Substitutions in an antibody Fv modelled against RsfS

A tryptophan on a β-strand, with acidic residues nearby and a helical stretch rich in aromatics alongside, marks this site on the ribosomal silencing factor RsfS from Ignavibacteriota. All structures and binding effects were predicted from modelled interfaces, and none was measured.

Target sequence: MAVTVKKPRTVKGFATLCAQLAAEKLAENIQILDLTKIESAPADYFVICTCQSDTQVRAVAGIVEQGGKEAGSGIPRSEGWDSQWIIIDFFDVVVHIMHHEARDFYKLEKMWSDAEFSILNENSNVVPLKAPTKNSKKSVEIVPEKE

Starting Fv: VH: EVQLVQSGPELKKPGASVKVSCKASGYTFRFYFMNWVRQAPGQGLEWMGWIAVGTGKTTYADDFKGRFVFSLDTSVSTAYLQISSLKAEDTAVYYCERVPPIDNWGQGTLVTVSS VL: DIQVTQSPSSLSASVGDRVTITCITSTDKVTLLNWYQQKPGKVPKLLISGASNLQPGVPSRFSGSGSGTDFTLTISSLQPEDVATYYCLQLYDMLATFGQGTKVEIK

The predicted pose of the binder on its target:
């Protein structure tokens, strides 16, 4: 199923498009973080994904950057094109494309654990991963399942 | 074009405090982590800890829990290291280091503690 | 408690020699290890990340290898500009620890 680039109507829709573009290049462990309730957050949404090689990091970053531009974001700011972690700043949405070693060490999702987390289901629709609750906390294993 | 410019050398007496600044430019400050690294004269590098600039969350190496405090002023893209109750053994060059995605170092700040 | 043992503490070699520096970590649970170079009077510089990933602009004579607790930095053919102190940095559980350094000189 190929991602068709179309103009999202919302910031969340744009974050979803970025996640879908990353999935097209087989990025793994793709998470969408809603930061809108975090007062000092540097964006409204993060999209965080994992790659298995430096080459895949660049390929995923390329499709996300181009797809975001085609969707009307304007020219993003980006950095880290020769490293294990590329950041693409679409201002309201920031996409983090990380080699698995960097993802595992920096634990970016733990740093932003107060965010509301979502993932893509098998139909490329956004579904909640786990909403924080006041009464109990249960660990949720995030396992992107594809053959 | 990325630059980390640190404050100048400091001469302090034991028991005083010092605040080292590290002003960042050429990138979006809040996306990155800032490491602090110490090097006493003639000695090796010591990792002191880091601050996640976007959240202000800090992690300190065990030897640096207590008298060493990392802080930020994001309005001027500056990270700070504050050292209280200075001891002679705190005499060192203190570096700020931006990681990731690209490694960048400040020029270092010599703090000398002597009576 | 994270501890890293780097060896040797110093070495002297001729131009063109193969140089090997090792780091042994205190835990086998984590294996993210970086190598830094510090030339005399200069700030440190990252050479290798994640045991083997050569940083941009670093000459190909530098390589890193290892896993588990044993890690190696190799300079395949030592050059005069490689005179420096080399440090490994072990990253584990959101903490990091430098090795004590290896001073490399030309004899």
């Amino acid at each position: 199923m190929a991602v068709t680039v179309k103009k999202p109507r919302t910031v969340k829709g744009f974050a979803t498009l970025c996640a879908q573009l990353a999935a097209e290049k087989l990025a793994e462990n793709i998470q969408i973080l809603d930061l809108t309730k975090i007062e000092s957050a540097p964006a409204d949404y993060f999209v965080i994904c994992t790659c298995q090689s430096d080459t895949q990091v660049r390929a995923v970053a390329g499709i996300v950057e181009q797809g975001g531009k085609e969707a009307g974001s304007g020219i993003p700011r980006s950095e880290g094109w020769d490293s294990q972690w590329i950041i693409i700043d679409f201002f309201d949405v920031v996409v983090h494309i990380m080699h698995h070693e960097a993802r595992d060490f920096y634990k970016l999702e733990k740093m932003w654990s107060d965010a509301e987390f979502s993932i893509l289901n098998e139909n490329s629709n956004v579904v909640p991963l786990k909403a924080p609750t006041k009464n109990s906390k249960k660990s949720v294993e995030i396992v992107p399942e594809k053959e | 074009e990325v630059q980390l410019v640190q404050s100048g050398p400091e001469l302090k007496k034991p028991g005083a405090s010092v605040k080292v600044s590290c002003k960042a430019s050429g990138y979006t400050f809040r996306f990155y982590f800032m490491n602090w690294v110490r090097q006493a004269p003639g000695q090796g590098l010591e990792w002191m800890g880091w601050i996640a600039v976007g959240t202000g969350k800090t992690t300190y190496a065990d030897d640096f829990k207590g008298r060493f405090v990392f802080s930020l002023d994001t309005s001027v893209s500056t990270a700070y290291l504050q050292i209280s109750s200075l001891k002679a053994e705190d005499t060192a060059v203190y570096y700020c280091e931006r990681v990731p995605p690209i490694d960048n170092w400040g020029q270092g700040t010599l703090v000398t503690v002597s009576s | 408690d994270i501890q890293v043992t780097q060896s040797p503490s110093s070495l002297s070699a001729s131009v063109g020699d193969r140089v090997t520096i090792t780091c042994i970590t205190s835990t086998d649970k984590v294996t993210l290890l970086n190598w830094y170079q510090q030339k005399p009077g200069k700030v440190p510089k990252l050479l290798i990340s994640g045991a083997s990933n050569l940083q941009p602009g670093v000459p190909s004579r530098f390589s890193g290898s290892g896993s588990g607790t044993d890690f190696t930095l190799t300079i395949s053919s030592l050059q005069p500009e490689d005179v420096a102190t080399y440090y490994c940095l072990q990253l584990y559980d959101m903490l990091a620890t430098f090795g004590q350094g290896t001073k490399v000189e030309i004899k």

Numbering is sequential along each chain. Binder residues are labelled heavy-chain or light-chain, and all others belong to the target. Each round was compared with the parent, the best design up to that point.

Round 1. The variant with heavy-chain Y32F, P100L and P101G was predicted to bind less tightly than the parent. Without its hydroxyl, heavy-chain residue 32 lost the hydrogen bond to target E79. The leucine kept W85 but lost Y106, while the glycine gave up packing on E79, G80 and W85. Removing two prolines may also have loosened CDR-H3.

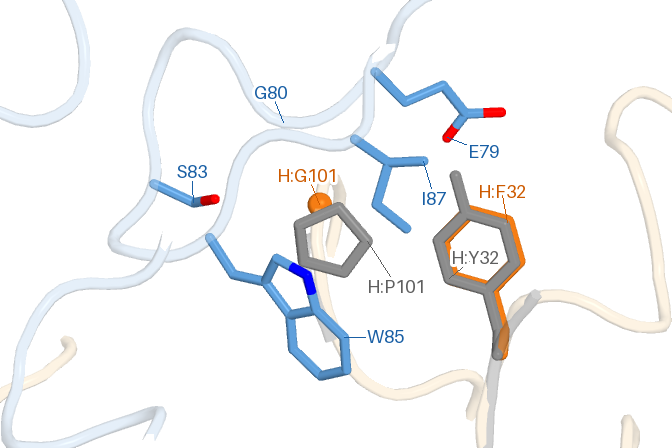
Heavy-chain P101G and Y32F near E79, G80, W85 and I87, with old side chains gray, new ones orange and target residues blue. Dashes in these pictures mark polar contacts in a single prediction; the description keeps to bonds found in a majority of the models.

Round 2. Heavy-chain F31L and V99L with light-chain M94Q gave a stronger predicted binder, which became the parent. In CDR-H1, heavy-chain L31 kept P42 and V94 and exchanged I87 and D89 for F46, a more uniformly nonpolar setting. Light-chain Q94 still lay against K107 and added a hydrogen bond to the Y106 backbone. Heavy-chain residue 99 remained marginal.

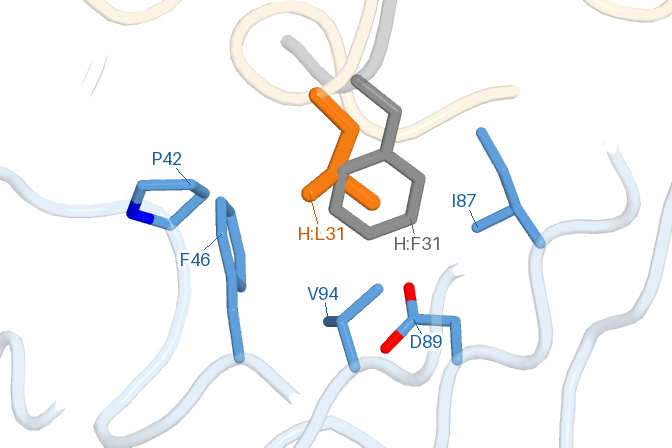
Heavy-chain F31L among P42, F46, I87, D89 and V94.

Round 3. Incorporating heavy-chain L31F and light-chain T31G reduced predicted affinity. The restored phenylalanine traded F46 for D89, and the glycine lost most of the threonine's contact with E101. This was consistent with leucine suiting the hydrophobic patch better, although the glycine could also have been responsible.

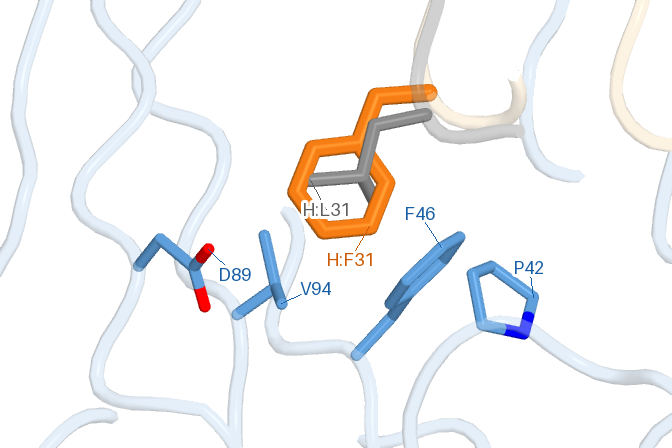
Heavy-chain L31F beside P42, F46, D89 and V94.

Round 4. With light-chain L32V, L54M and L91I, the Fv was expected to bind about as tightly as the parent, which was retained. The shorter valine no longer reached E101 or F105, but light-chain L33 and A96 met F105, perhaps compensating. The isoleucine preserved packing on F105, and the methionine only grazed D82.

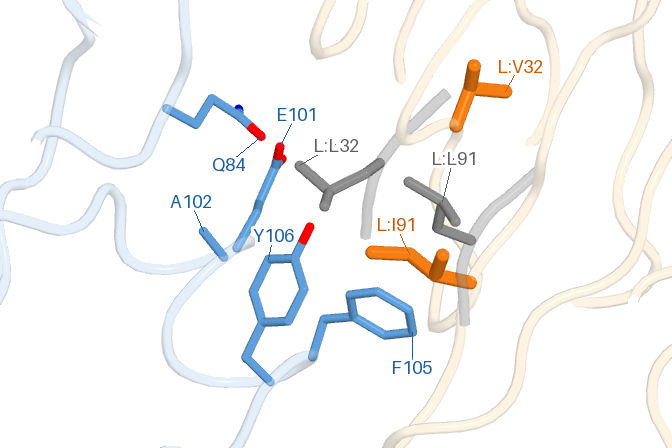
Light-chain L32V and L91I near E101 and F105.

Round 5. The heavy-chain R30Q, G54Y and I102K variant was equivalent to the parent in modelled binding. The tyrosine lay against W112 and hydrogen-bonded to D114, but heavy-chain T55 lost W112 and the glutamine lacked arginine's bond to the S40 backbone. The lysine kept contact with E79. Gains and losses may have cancelled.

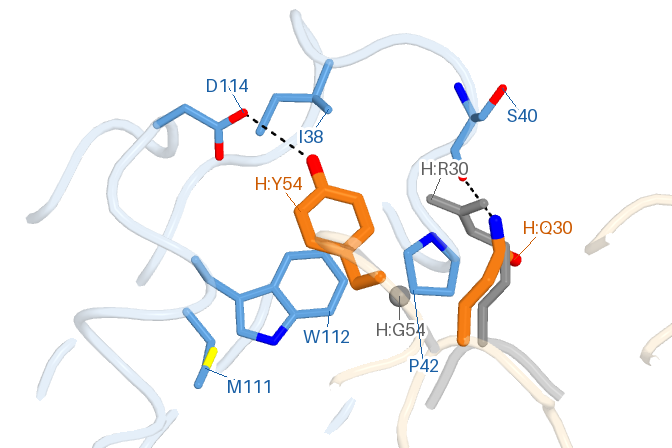
Heavy-chain R30Q and G54Y near S40, P42, W112 and D114.

Round 6. Introducing heavy-chain R30K and light-chain N53Q raised predicted affinity, and both were carried forward. Lysine preserved the S40 backbone bond. In CDR-L2, the longer glutamine hydrogen-bonded to R58 in place of D54 and rested on D82, while light-chain S49 and G50 gained bonds to Q84. This wider polar network was one possible source of the gain.

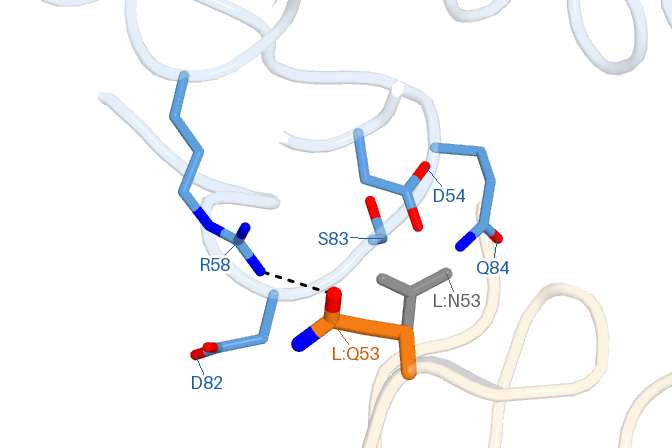
Light-chain N53Q near D54, R58, D82 and Q84.

Round 7. The variant with heavy-chain A52H and light-chain A96S was computed to bind more tightly and became the parent. Alanine had scarcely reached M111, whereas the histidine ring in CDR-H2 packed against M111 and W112, plausibly filling a gap. The serine only brushed F105, but nearby light-chain D93 gained a salt bridge to K107, and light-chain Q94 a backbone hydrogen bond with F105.

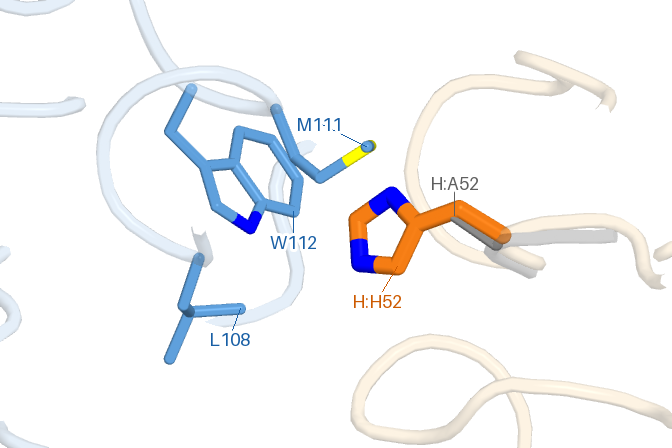
Heavy-chain A52H beside L108, M111 and W112.

Round 8. Heavy-chain L31Y and R98Y produced a weaker predicted binder. Heavy-chain Y31 kept leucine's partners, added I87 and H96, and hydrogen-bonded to D89. However, heavy-chain Y98 made no stable contact where arginine had formed a salt bridge with E79. Losing that charge pair may have outweighed the added packing.

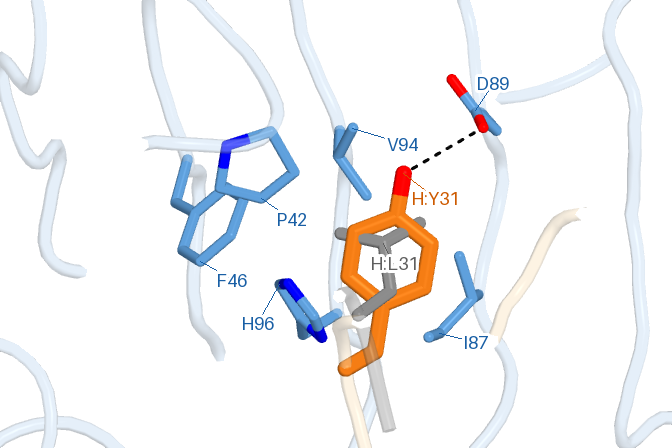
Heavy-chain L31Y among P42, F46, I87, D89, V94 and H96.

Round 9. Incorporating heavy-chain Y27A and I102Y lowered predicted affinity. The alanine sat against R77, which the original tyrosine had only skimmed, and heavy-chain residue 102 shifted from E79 to G80. Light-chain S49 and G50 lost bonds to D82 and Q84, respectively, but these changes offered no clear explanation.

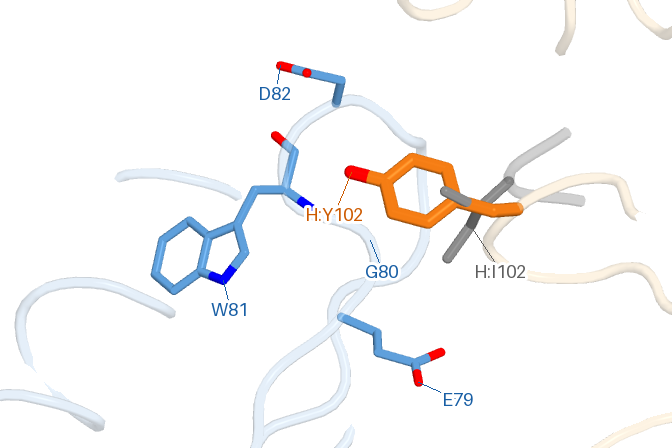
Heavy-chain I102Y beside E79, G80, W81 and D82.

Round 10. Carrying heavy-chain P100M with light-chain L91Y and Y92T, the Fv was expected to bind less tightly. Methionine added Q84 and Y106 to proline's contact with W85, and both light-chain positions kept their previous contact with F105. Light-chain S49 lost its bonds to D82 and Q84. As in round 1, proline's rigidity may have mattered.

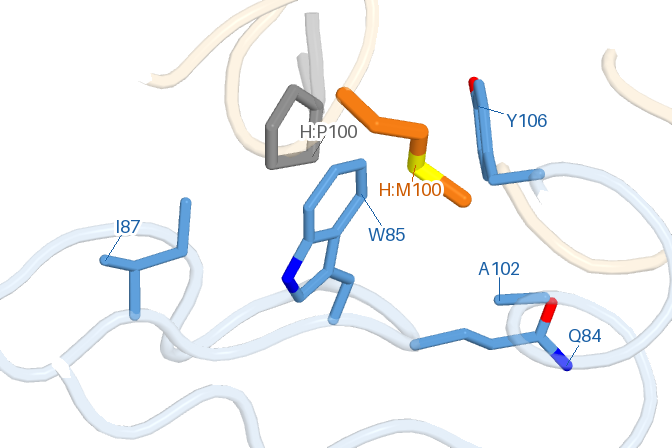
Heavy-chain P100M near Q84, W85 and Y106.

Round 11. The light-chain L91P and L95I variant was an equivalent binder in the prediction and was not adopted. In CDR-L3, proline covered F105 as leucine had, and the isoleucine stayed at its edge. This helical phenylalanine appeared to accept differently shaped nonpolar partners.

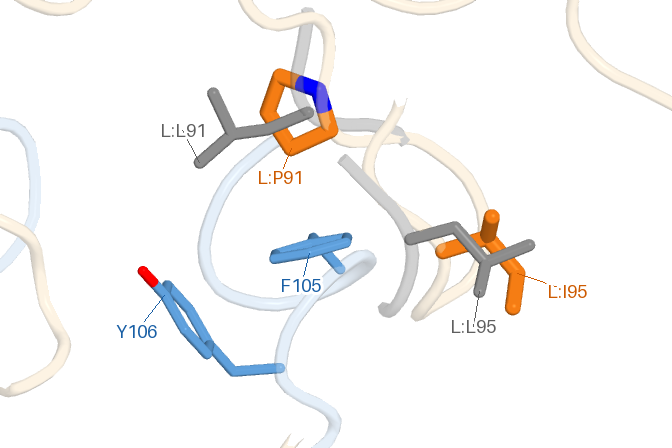
Light-chain L91P and L95I near F105 and Y106.

Round 12. Introducing light-chain T31N and G50H left predicted affinity about the same. The asparagine reached D104 and F105. The histidine hydrogen-bonded to D54 and E101 and touched Q84 and H99. These gains may have been offset by losing glycine's backbone bond to Q84 and neighbouring contacts with D82.

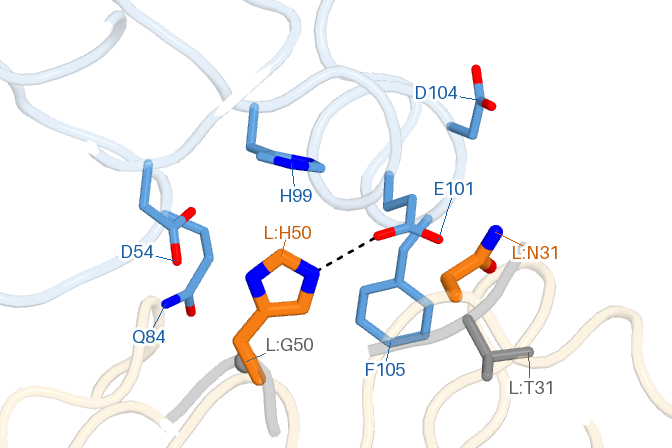
Light-chain G50H and T31N near D54, Q84, H99, E101 and F105.

Round 13. The light-chain Q53N and Q55M variant was computed to bind about as tightly as the parent. Both glutamines had hydrogen-bonded to the D82 backbone. The asparagine turned to D54, the methionine found no lasting partner, and light-chain S49 and G50 lost their bonds too. The CDR-L2 network thus seemed less important than round 6 had suggested.

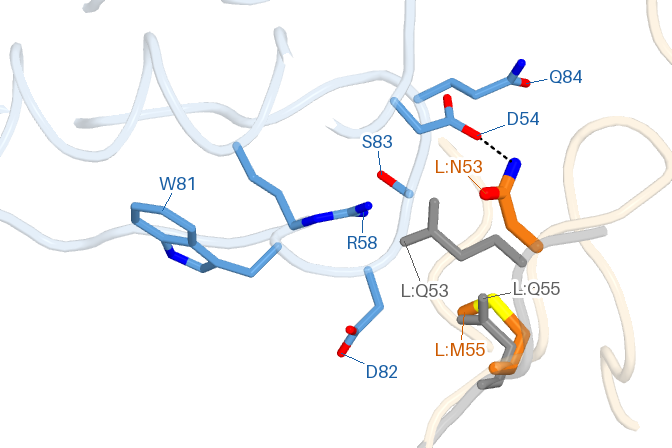
Light-chain Q53N and Q55M near D54, D82 and Q84.

Round 14. Light-chain L91F and Y92K gave a binder of similar predicted strength. The phenylalanine maintained packing on F105, and the lysine stayed peripheral. The light-chain D93 salt bridge to K107 disappeared, as did the light-chain Q94 bond with F105, suggesting that neither was essential.

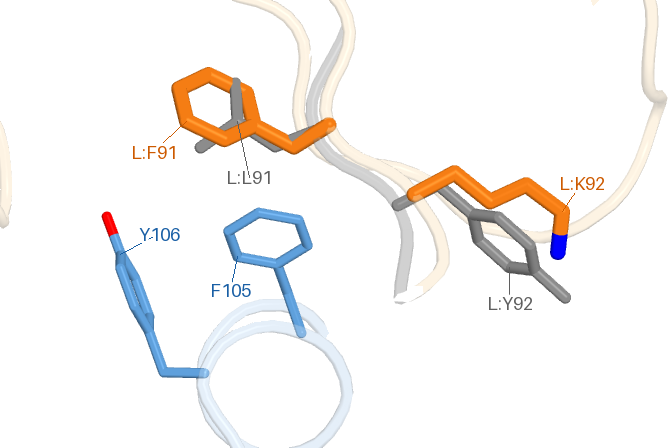
Light-chain L91F and Y92K near F105 and Y106.

Round 15. Incorporating heavy-chain F33L with light-chain Y92M and D93M sharply reduced predicted affinity. The heavy-chain phenylalanine had spanned W85, Y106 and M111, but leucine lost M111. Light-chain M93 could not pair with K107, and both new methionines only grazed F105. Since round 14 had tolerated losing that salt bridge, removal of the ring was the likelier cause.

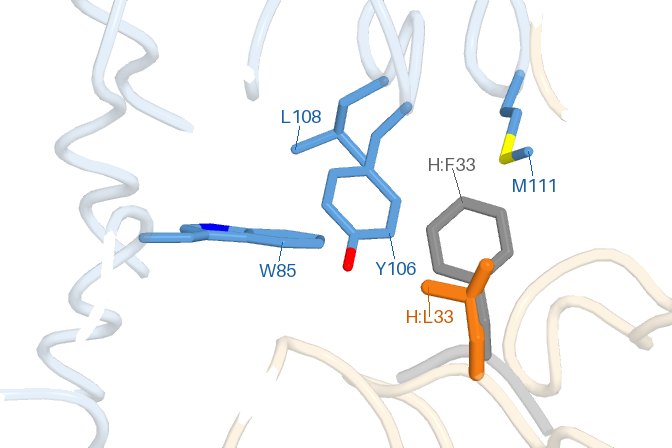
Heavy-chain F33L among W85, Y106, L108 and M111.

Round 16. With heavy-chain F33I and T55I and light-chain G50I, the Fv was predicted to bind far less tightly. Heavy-chain I33 retained only Y106. Heavy-chain I55 added M111 to its W112 contact, but heavy-chain K57 lost its bonds to the K110 and M111 backbone. Light-chain I50 replaced a bond to Q84 with packing on Q84 and H99. Both large declines involved heavy-chain F33, implicating its broad ring without isolating it.

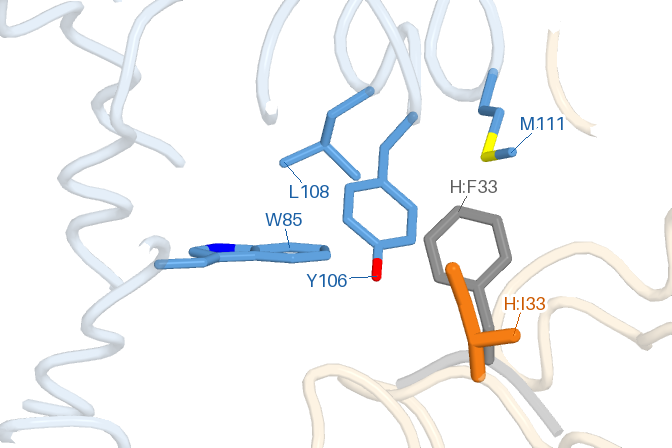
Heavy-chain F33I among W85, Y106, L108 and M111.

Round 17. The heavy-chain W50Y and light-chain S49H variant matched the parent in predicted binding. The tyrosine contacted F105 where tryptophan had contacted Y106. At the light-chain framework position, histidine exchanged serine's bonds to D82 and Q84 for packing on S83 and Q84, again suggesting a tolerant loop.

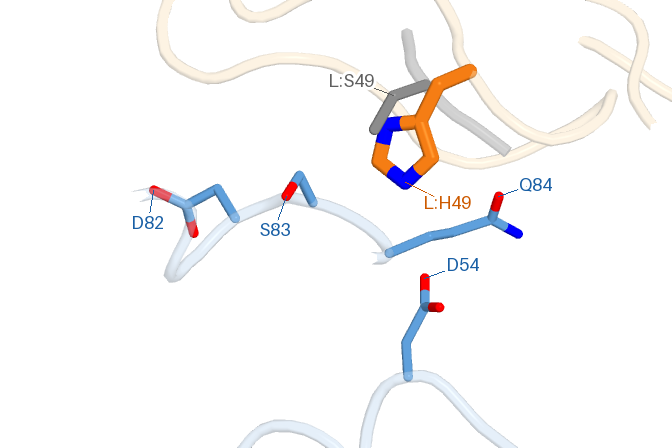
Light-chain S49H near D82, S83 and Q84.

The best design came from round 7 and carried heavy-chain R30K, F31L, A52H and V99L with light-chain N53Q, M94Q and A96S. It was predicted to bind far more tightly than the starting Fv, with a confidently modelled interface.

Final Fv: VH: EVQLVQSGPELKKPGASVKVSCKASGYTFKLYFMNWVRQAPGQGLEWMGWIHVGTGKTTYADDFKGRFVFSLDTSVSTAYLQISSLKAEDTAVYYCERLPPIDNWGQGTLVTVSS VL: DIQVTQSPSSLSASVGDRVTITCITSTDKVTLLNWYQQKPGKVPKLLISGASQLQPGVPSRFSGSGSGTDFTLTISSLQPEDVATYYCLQLYDQLSTFGQGTKVEIK

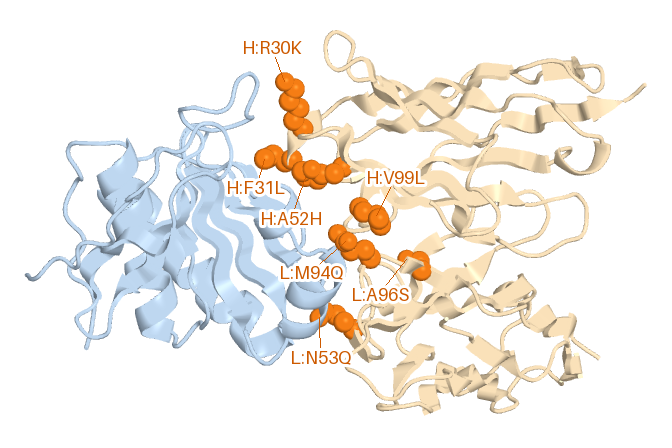
The final complex, with the target pale blue, the binder pale orange and side chains differing from the start shown as orange spheres.

Because substitutions were always combined, the preference at each position remains an inference. The predictions favored a hydrophobic core, with an aromatic ring at heavy-chain 33 across target W85, Y106 and M111, and proline at heavy-chain 100 against W85. On either side, they favored leucine at heavy-chain 31 against P42, F46 and V94, and histidine at heavy-chain 52 against M111 and W112. Target E79 appeared best served by a positive charge at heavy-chain 98 and a tyrosine hydroxyl at heavy-chain 32.

The light-chain side was more permissive. Target F105 accepted several nonpolar side chains at light-chain 91, and glutamine at light-chain 94 supplied a bond to the Y106 backbone, while bonds to D82, Q84 and K107 could be lost with little predicted cost. The predictions argued most strongly against smaller aliphatic residues at heavy-chain 33, and also against removing the CDR-H3 prolines or the charge facing E79, even when other contacts were gained.